Engineer: The target is a glycosyl hydrolase family 25 protein from Latilactobacillus.

Target sequence: MLGLKVSQEDGYQDFQKLKKEDVQFVYLKATEGASYKDDYFDSNYSRAVGSGLQVGIYHYFSFDSTPEQQAAQLFKSVGQDSGNLPIMIYLEYYGQYQQKKPATKKTQKAVAQLIALINQHYQKDCLLGGTPAIVNRYRPAKGQYPLWQTTSAAPKATQTSGFWQYTLASPLPQQDRQATYQLAVFTGTKAQWRQVQKGTF

Starting binder sequence: MREEREERREELKELFENFGRIELAAVLEAMVEYAFKTGKDLEETLEEILEAVDEEDREFLIKQYKKIVRLLRR

The two are predicted to dock like this:
Amino acid sequence: MLGLKVSQEDGYQDFQKLKKEDVQFVYLKATEGASYKDDYFDSNYSRAVGSGLQVGIYHYFSFDSTPEQQAAQLFKSVGQDSGNLPIMIYLEYYGQYQQKKPATKKTQKAVAQLIALINQHYQKDCLLGGTPAIVNRYRPAKGQYPLWQTTSAAPKATQTSGFWQYTLASPLPQQDRQATYQLAVFTGTKAQWRQVQKGTF
Amino acid sequence: MREEREERREELKELFENFGRIELAAVLEAMVEYAFKTGKDLEETLEEILEAVDEEDREFLIKQYKKIVRLLRR
Repeated sequence: MLGLKVSQEDGYQDFQKLKKEDVQFVYLKATEGASYKDDYFDSNYSRAVGSGLQVGIYHYFSFDSTPEQQAAQLFKSVGQDSGNLPIMIYLEYYGQYQQKKPATKKTQKAVAQLIALINQHYQKDCLLGGTPAIVNRYRPAKGQYPLWQTTSAAPKATQTSGFWQYTLASPLPQQDRQATYQLAVFTGTKAQWRQVQKGTF
Repeated sequence: MREEREERREELKELFENFGRIELAAVLEAMVEYAFKTGKDLEETLEEILEAVDEEDREFLIKQYKKIVRLLRR
């Protein structure tokens, strides 16, 4: 399954055209931190669902806000529009954290709490997104969480039941080279994909 | 060095096991572009991928590789 990750920074996306060009899924940015909703989320969600794509949403994690504040922002902004795929929590080193990484144990606990709040509210599983380094550092110590790995180098095979975002900007395979996308592939079986379409792993 | 190549080949085989041709074409492009940008040998990268896929997909991937290399060297 080939898909993409989309935020307002990617501009307008023609999801019906993407569906015809063999795109199967999209992850839409919903919220960031405790106070931000992606400006295109409502339009992107409506158009993506209308196109027949498999739809997931993601929350951009803040190291500066509590998991409760971030969950409240997500629930308020998204309402019932959580898609059919599991909900992604996306981790990235931003601002000052590019130089000084957040404390590992404190952040692992915050991530675990946010996952629990989302699971309880939507009755759906979560996945952790980011580079291999950041997701491995901050995934909760207990349990195994499916990963969305953003890396141009092929990830290790032990991560085969998740997603690999292989590019920050590339054309679709076999297509006109004018438009570029944040492209990803699902690494599991067709049977596993059918389960993921129900919001679980 | 030989052990490292064998381990990497097995990792790629497991990663690619569930990919159809669309996924294989996408990740081949990504891996070749990465090799190009980092100064790695492109032919060695192709061989690494071909050793990790079923024989029936190799001609298809070689064709895709030639297209990508032509675009990168333009």

Analyst: All structures and changes in binding here are computed predictions, unconfirmed by measurement.

Engineer: Is Leu15Phe + Ala26Pro + Tyr34His in the binder tolerated without loss of affinity?

Analyst: No, predicted affinity falls sharply, and no reliable pose emerges. Leu15, in helix 1, originally packs against the target's Ala154, Pro155, Trp164 and Thr187. In helix 2, Ala26 meets target Tyr166 and Tyr34 meets target Ser152. Phenylalanine may crowd its site and proline may disrupt the helix, but their effects cannot be separated.

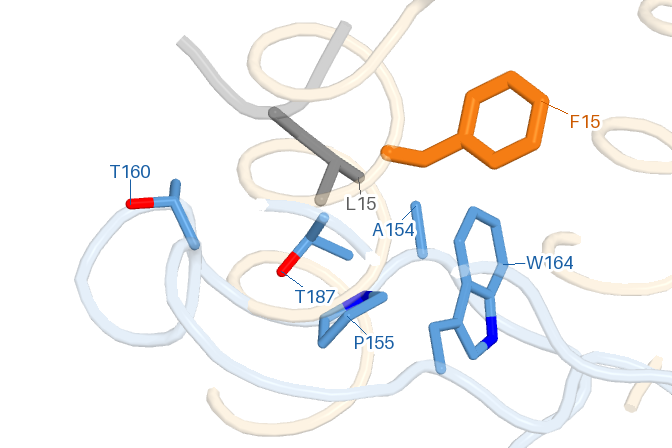
Leu15Phe, laid onto the starting pose, near target Pro155 and Trp164, with the old side chain gray, the new one orange and target residues blue. Each close-up shows one of several predicted models, with close polar atoms joined by dashes; only those that persist from model to model count as bonds in the text.

Engineer: Should Val27Ser + Glu29His + Leu61Phe keep, gain or lose binding?

Analyst: It is likely to lose a great deal, and its placement is uncertain. Serine removes Val27's nonpolar packing on target Trp164, which could be costly, while histidine cannot replace Glu29's salt bridge to target Arg177. Leu61, in helix 4, has no lasting target contact to lose.

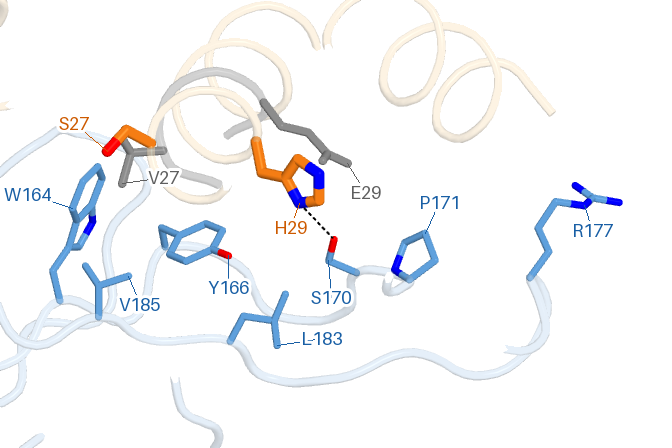
Glu29His and Val27Ser near target Trp164, Tyr166 and Arg177.

Engineer: Rate Glu14Val + Asn18Tyr + Ile22Val: helps, hurts or neutral?

Analyst: It hurts predicted binding. Val14 still meets target Ala157, and Val22 still meets target Leu2 and Asp22. Tyr18 keeps the packing on target Gly188 and Thr189 but loses asparagine's hydrogen bond to the Thr187 backbone, which may contribute.

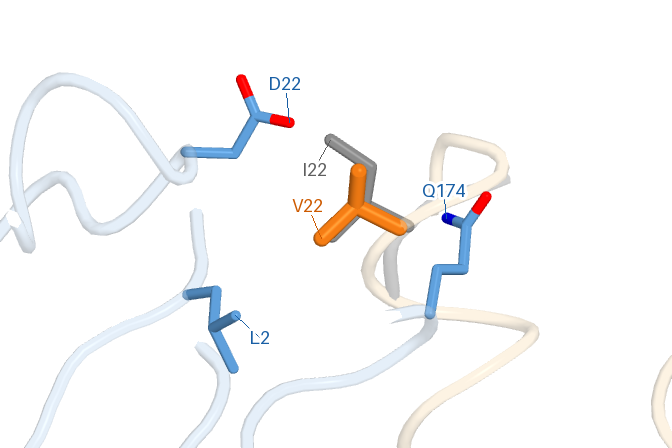
Ile22Val beside target Leu2 and Asp22.

Engineer: Does affinity survive Glu23Trp + Ala26Asp + Ile68Tyr?

Analyst: No, a large loss is predicted, with no dependable pose. Glu23, in helix 2, hydrogen-bonds to the target's Met1 backbone and packs on Met1 and Val185. Tryptophan cannot accept that bond, and Asp26 could force a charge against target Tyr166. Ile68 only grazes target Arg177 to begin with.

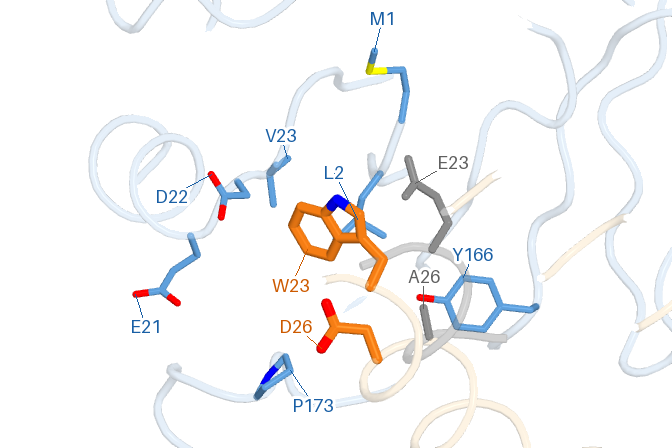
Glu23Trp and Ala26Asp near target Met1, Leu2 and Tyr166.

Engineer: What is expected of Leu15Phe + Ala26Val + Gln64Lys?

Analyst: Weaker binding is likely, again without a trustworthy pose. Gln64 hardly reaches target Gln174, so suspicion falls on the extra bulk at binder positions 15 and 26, which normally fit against target Trp164 and Tyr166. Valine also suits a helix less well than alanine.

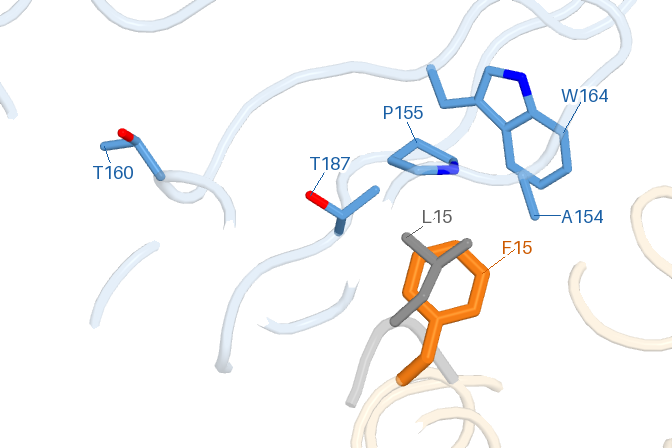
Leu15Phe among target Ala154, Pro155, Trp164 and Thr187.

Engineer: How does Glu11Asp + Ala30Gly + Gln64Glu rate?

Analyst: It helps greatly in the prediction and becomes the running best. Asp11 and Gly30 only brush the target's Lys156 and Tyr166, where their predecessors packed, and Glu64 has no stable contact. Elsewhere, binder Val27 gains packing on target Tyr166 and Val185, and binder Glu33 hydrogen-bonds to target Ser170. Removing a methyl group at position 30 may let helix 2 settle closer, though no design isolates this.

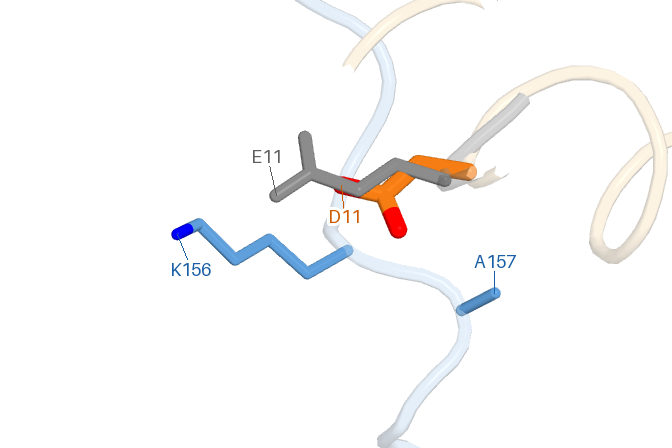
Glu11Asp beside target Lys156 and Ala157.

Engineer: Can the running best take Glu23Arg + Glu33Leu without losing affinity?

Analyst: No, modelled affinity drops steeply and the pose is unresolved. Arginine reverses the charge that faces the target's Met1 backbone. Leucine can make neither Glu33's hydrogen bond to target Ser170 nor its salt bridge to Arg177. Either change could matter.

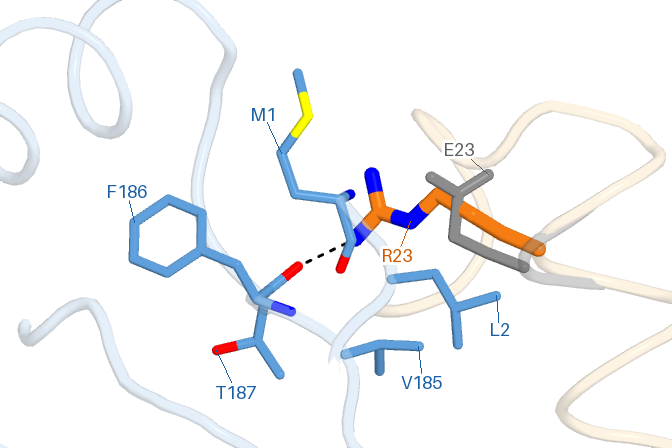
Glu23Arg near target Met1, Leu2 and Val185.

Engineer: Would Glu29Met + Leu71Arg keep, gain or lose binding?

Analyst: It is likely to gain, and becomes the running best. Met29 gives up the salt bridge to target Arg177 but keeps packing on Pro171, whose nonpolar ring plausibly suits methionine. Arg71, in helix 4, trades packing on target Arg177 for light contact with Pro171 and Gln175. Binder Ala26 also picks up target Leu2.

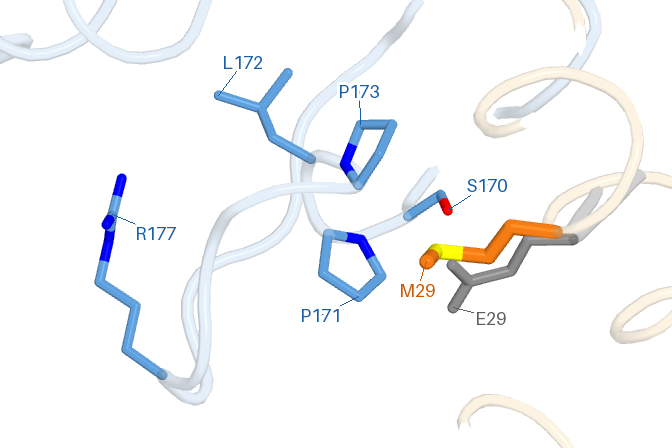
Glu29Met beside target Pro171, Leu172, Pro173 and Arg177.

Engineer: Does Ile22Val + Tyr34Asp + Lys37Arg help or hurt?

Analyst: It is predicted to be neutral, so the running best stands. Val22 retains target Leu2 and Asp22, Asp34 mostly lets go of target Ser152, and position 37 has no steady contact either way. Binder Met29 adds target Leu172 and Pro173, while Ala26 swaps packing on target Tyr166 for a backbone hydrogen bond, without net benefit.

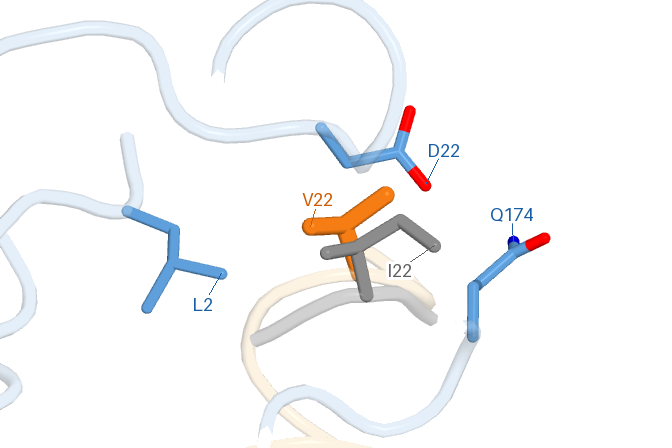
Ile22Val near target Leu2, Asp22 and Gln174.

Engineer: Is Phe16Ile + Glu23Leu + Met31Gln tolerated?

Analyst: No, computed affinity is much lower. Leu23 loses the hydrogen bond to target Met1. Ile16 loses a faint contact with target Trp164, and Gln31 abandons packing on that ring to hydrogen-bond with the target's Ser152 backbone. Helix 1 seems to shift: Glu7 and Leu12 find new target contacts, but Asn18 loses its hold on target Thr187, Gly188 and Thr189.

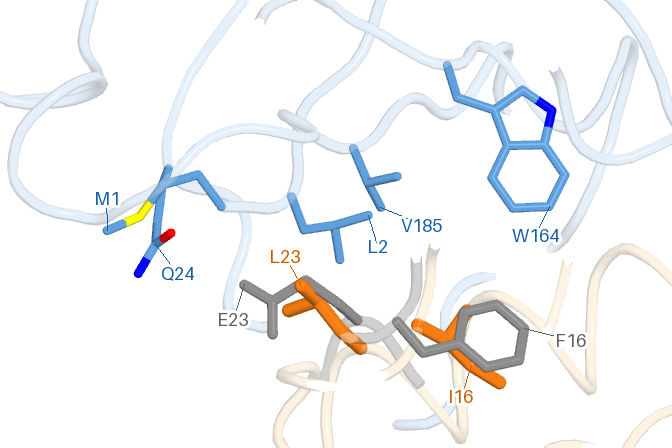
Glu23Leu and Phe16Ile near target Met1, Trp164 and Val185.

Engineer: Which way should binding go with Phe16Trp + Met29Thr + Gly30Leu?

Analyst: It is expected to fall a long way, with no convincing pose. Leucine may not fit where Gly30 skims target Tyr166. Threonine offers less reach toward target Pro171 than methionine, and tryptophan adds bulk where Phe16 just reaches target Trp164.

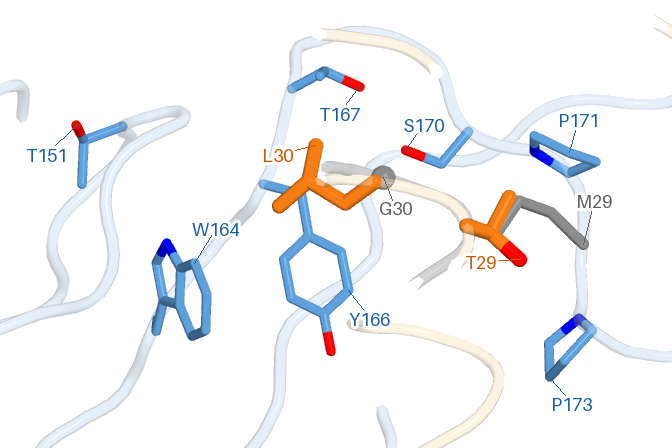
Met29Thr and Gly30Leu near target Tyr166 and Pro171.

Engineer: Rate Asn18Leu + Ile22Val + Glu33Asn.

Analyst: It helps predicted binding and becomes the running best. Leu18 replaces the hydrogen bond to target Thr187 with packing, keeping Gly188 and Thr189. Val22 holds the same partners, while Asn33 loses the bond to target Ser170. Binder Asp11 gains packing on target Lys156 and Phe19 on target Trp164. Ala26 again trades packing on target Tyr166 for a backbone hydrogen bond, and Tyr34 loosens from target Ser152. The gain may be spread across these adjustments.

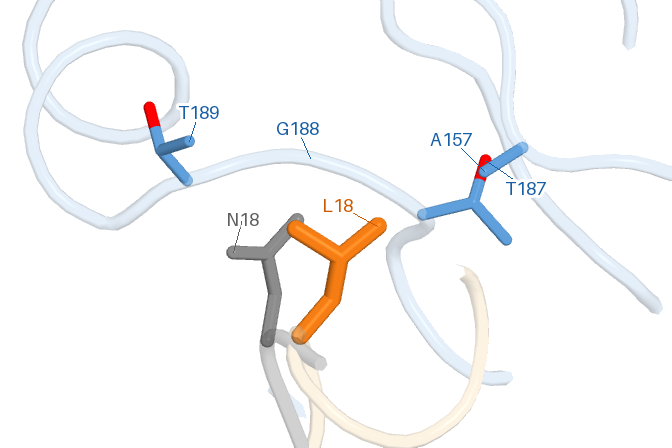
Asn18Leu beside target Thr187, Gly188 and Thr189.

Engineer: Is affinity preserved with Leu15Val + Leu18Asn + Lys37Arg?

Analyst: Yes, it is predicted to be about unchanged, and the running best stays. Val15 loses target Thr187 but keeps Pro155 and Trp164, while Asn18 restores its bond to the Thr187 backbone. Arg37 loses a marginal contact with target Ala169, and binder Phe19 leaves target Trp164. A smaller residue at position 15 seems acceptable in this combination.

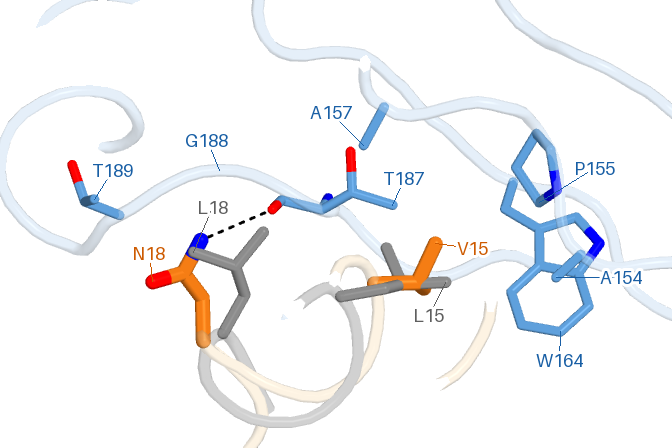
Leu15Val and Leu18Asn near target Pro155, Trp164 and Thr187.

Engineer: Should Leu18Asn + Tyr34Asp keep, gain or lose binding?

Analyst: It is likely to keep it, without displacing the running best. Asn18 again bonds to the target's Thr187 backbone, and Asp34 drops an already faint contact with target Ser152. Binder Leu15 gains target Ala154 as Asp11 loses packing on target Lys156. This suggests leucine and asparagine serve similarly at position 18, so Leu18 cannot be credited with the earlier gain.

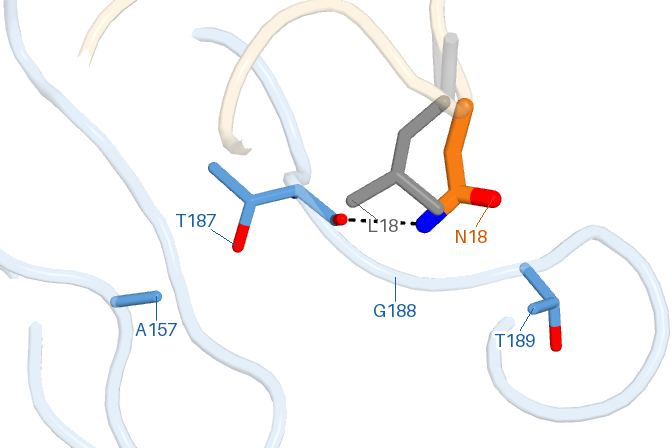
Leu18Asn near target Ala157, Thr187, Gly188 and Thr189.

Engineer: Helps, hurts or neutral for Asp11Glu + Leu15Ile + Met29Gln?

Analyst: It hurts badly in the prediction. Glu11 loses aspartate's salt bridge to target Lys156. Ile15 loses target Trp164 and Thr187, and Gln29 keeps target Pro171 but not Leu172 or Pro173. Binder Phe19 also leaves target Trp164, though Tyr34 regains target Ser152. Valine branches near the backbone as isoleucine does and was tolerated at position 15, so branching alone is unlikely to explain this.

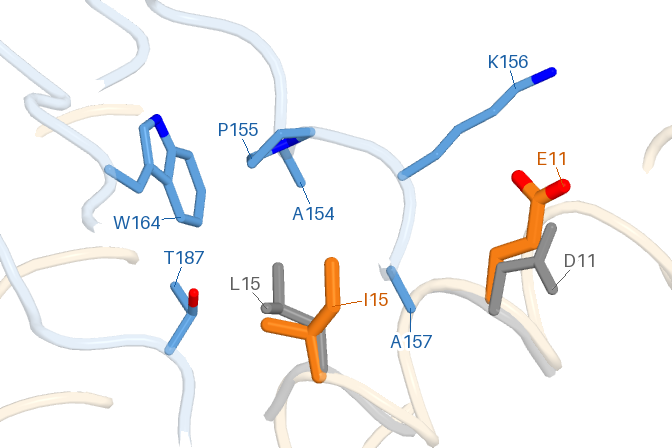
Leu15Ile and Asp11Glu near target Lys156, Trp164 and Thr187.

Engineer: Is Leu18Phe + Glu23Arg tolerated?

Analyst: No, predicted affinity falls heavily, and no pose is reliable. Phenylalanine may be too bulky where Leu18 lies along target Thr187, Gly188 and Thr189. Arginine again removes the carboxylate that bonds to target Met1. Every design replacing Glu23 fares much worse, although each carries other mutations.

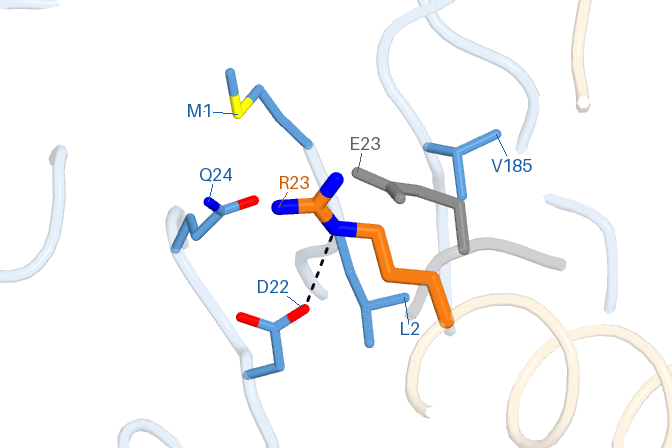
Glu23Arg near target Met1, Asp22 and Val185.

Engineer: Which design comes out best overall?

Analyst: The one carrying Glu11Asp + Asn18Leu + Ile22Val + Glu29Met + Ala30Gly + Glu33Asn + Gln64Glu + Leu71Arg. Its predicted binding is far better than the starting binder's, and its interface is modelled with confidence.

Final binder sequence: MREEREERREDLKELFELFGRVELAAVLMGMVNYAFKTGKDLEETLEEILEAVDEEDREFLIKEYKKIVRRLRR

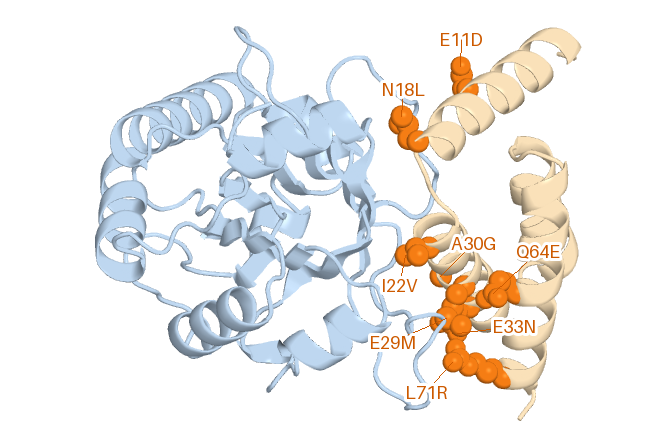
The whole final complex, with the target pale blue, the binder pale orange and side chains that differ from the start as orange spheres.

Engineer: What does this target want from a binder?

Analyst: The predictions favor a nonpolar center, with binder Leu15, Phe19, Val27 and Met31 around the target's Trp164. They favor small residues facing target Tyr166, namely Ala26 and Gly30, and methionine at binder position 29 along the target's Pro171 to Pro173 loop. Polar anchors complete the interface: binder Glu23 to the target's Met1 backbone, Asp11 to target Lys156, and Arg71 to the backbone of target Pro173 and Gln175.

Binder position 18 appears to accept leucine or asparagine, and position 22 isoleucine or valine, while positions 34 and 37 seem to matter little. The predictions argue against replacing Glu23, putting aromatic rings at 15 or 18, enlarging 26 or 30, and making 27 or 31 polar. Because the mutations come in groups, each of these preferences is an inference.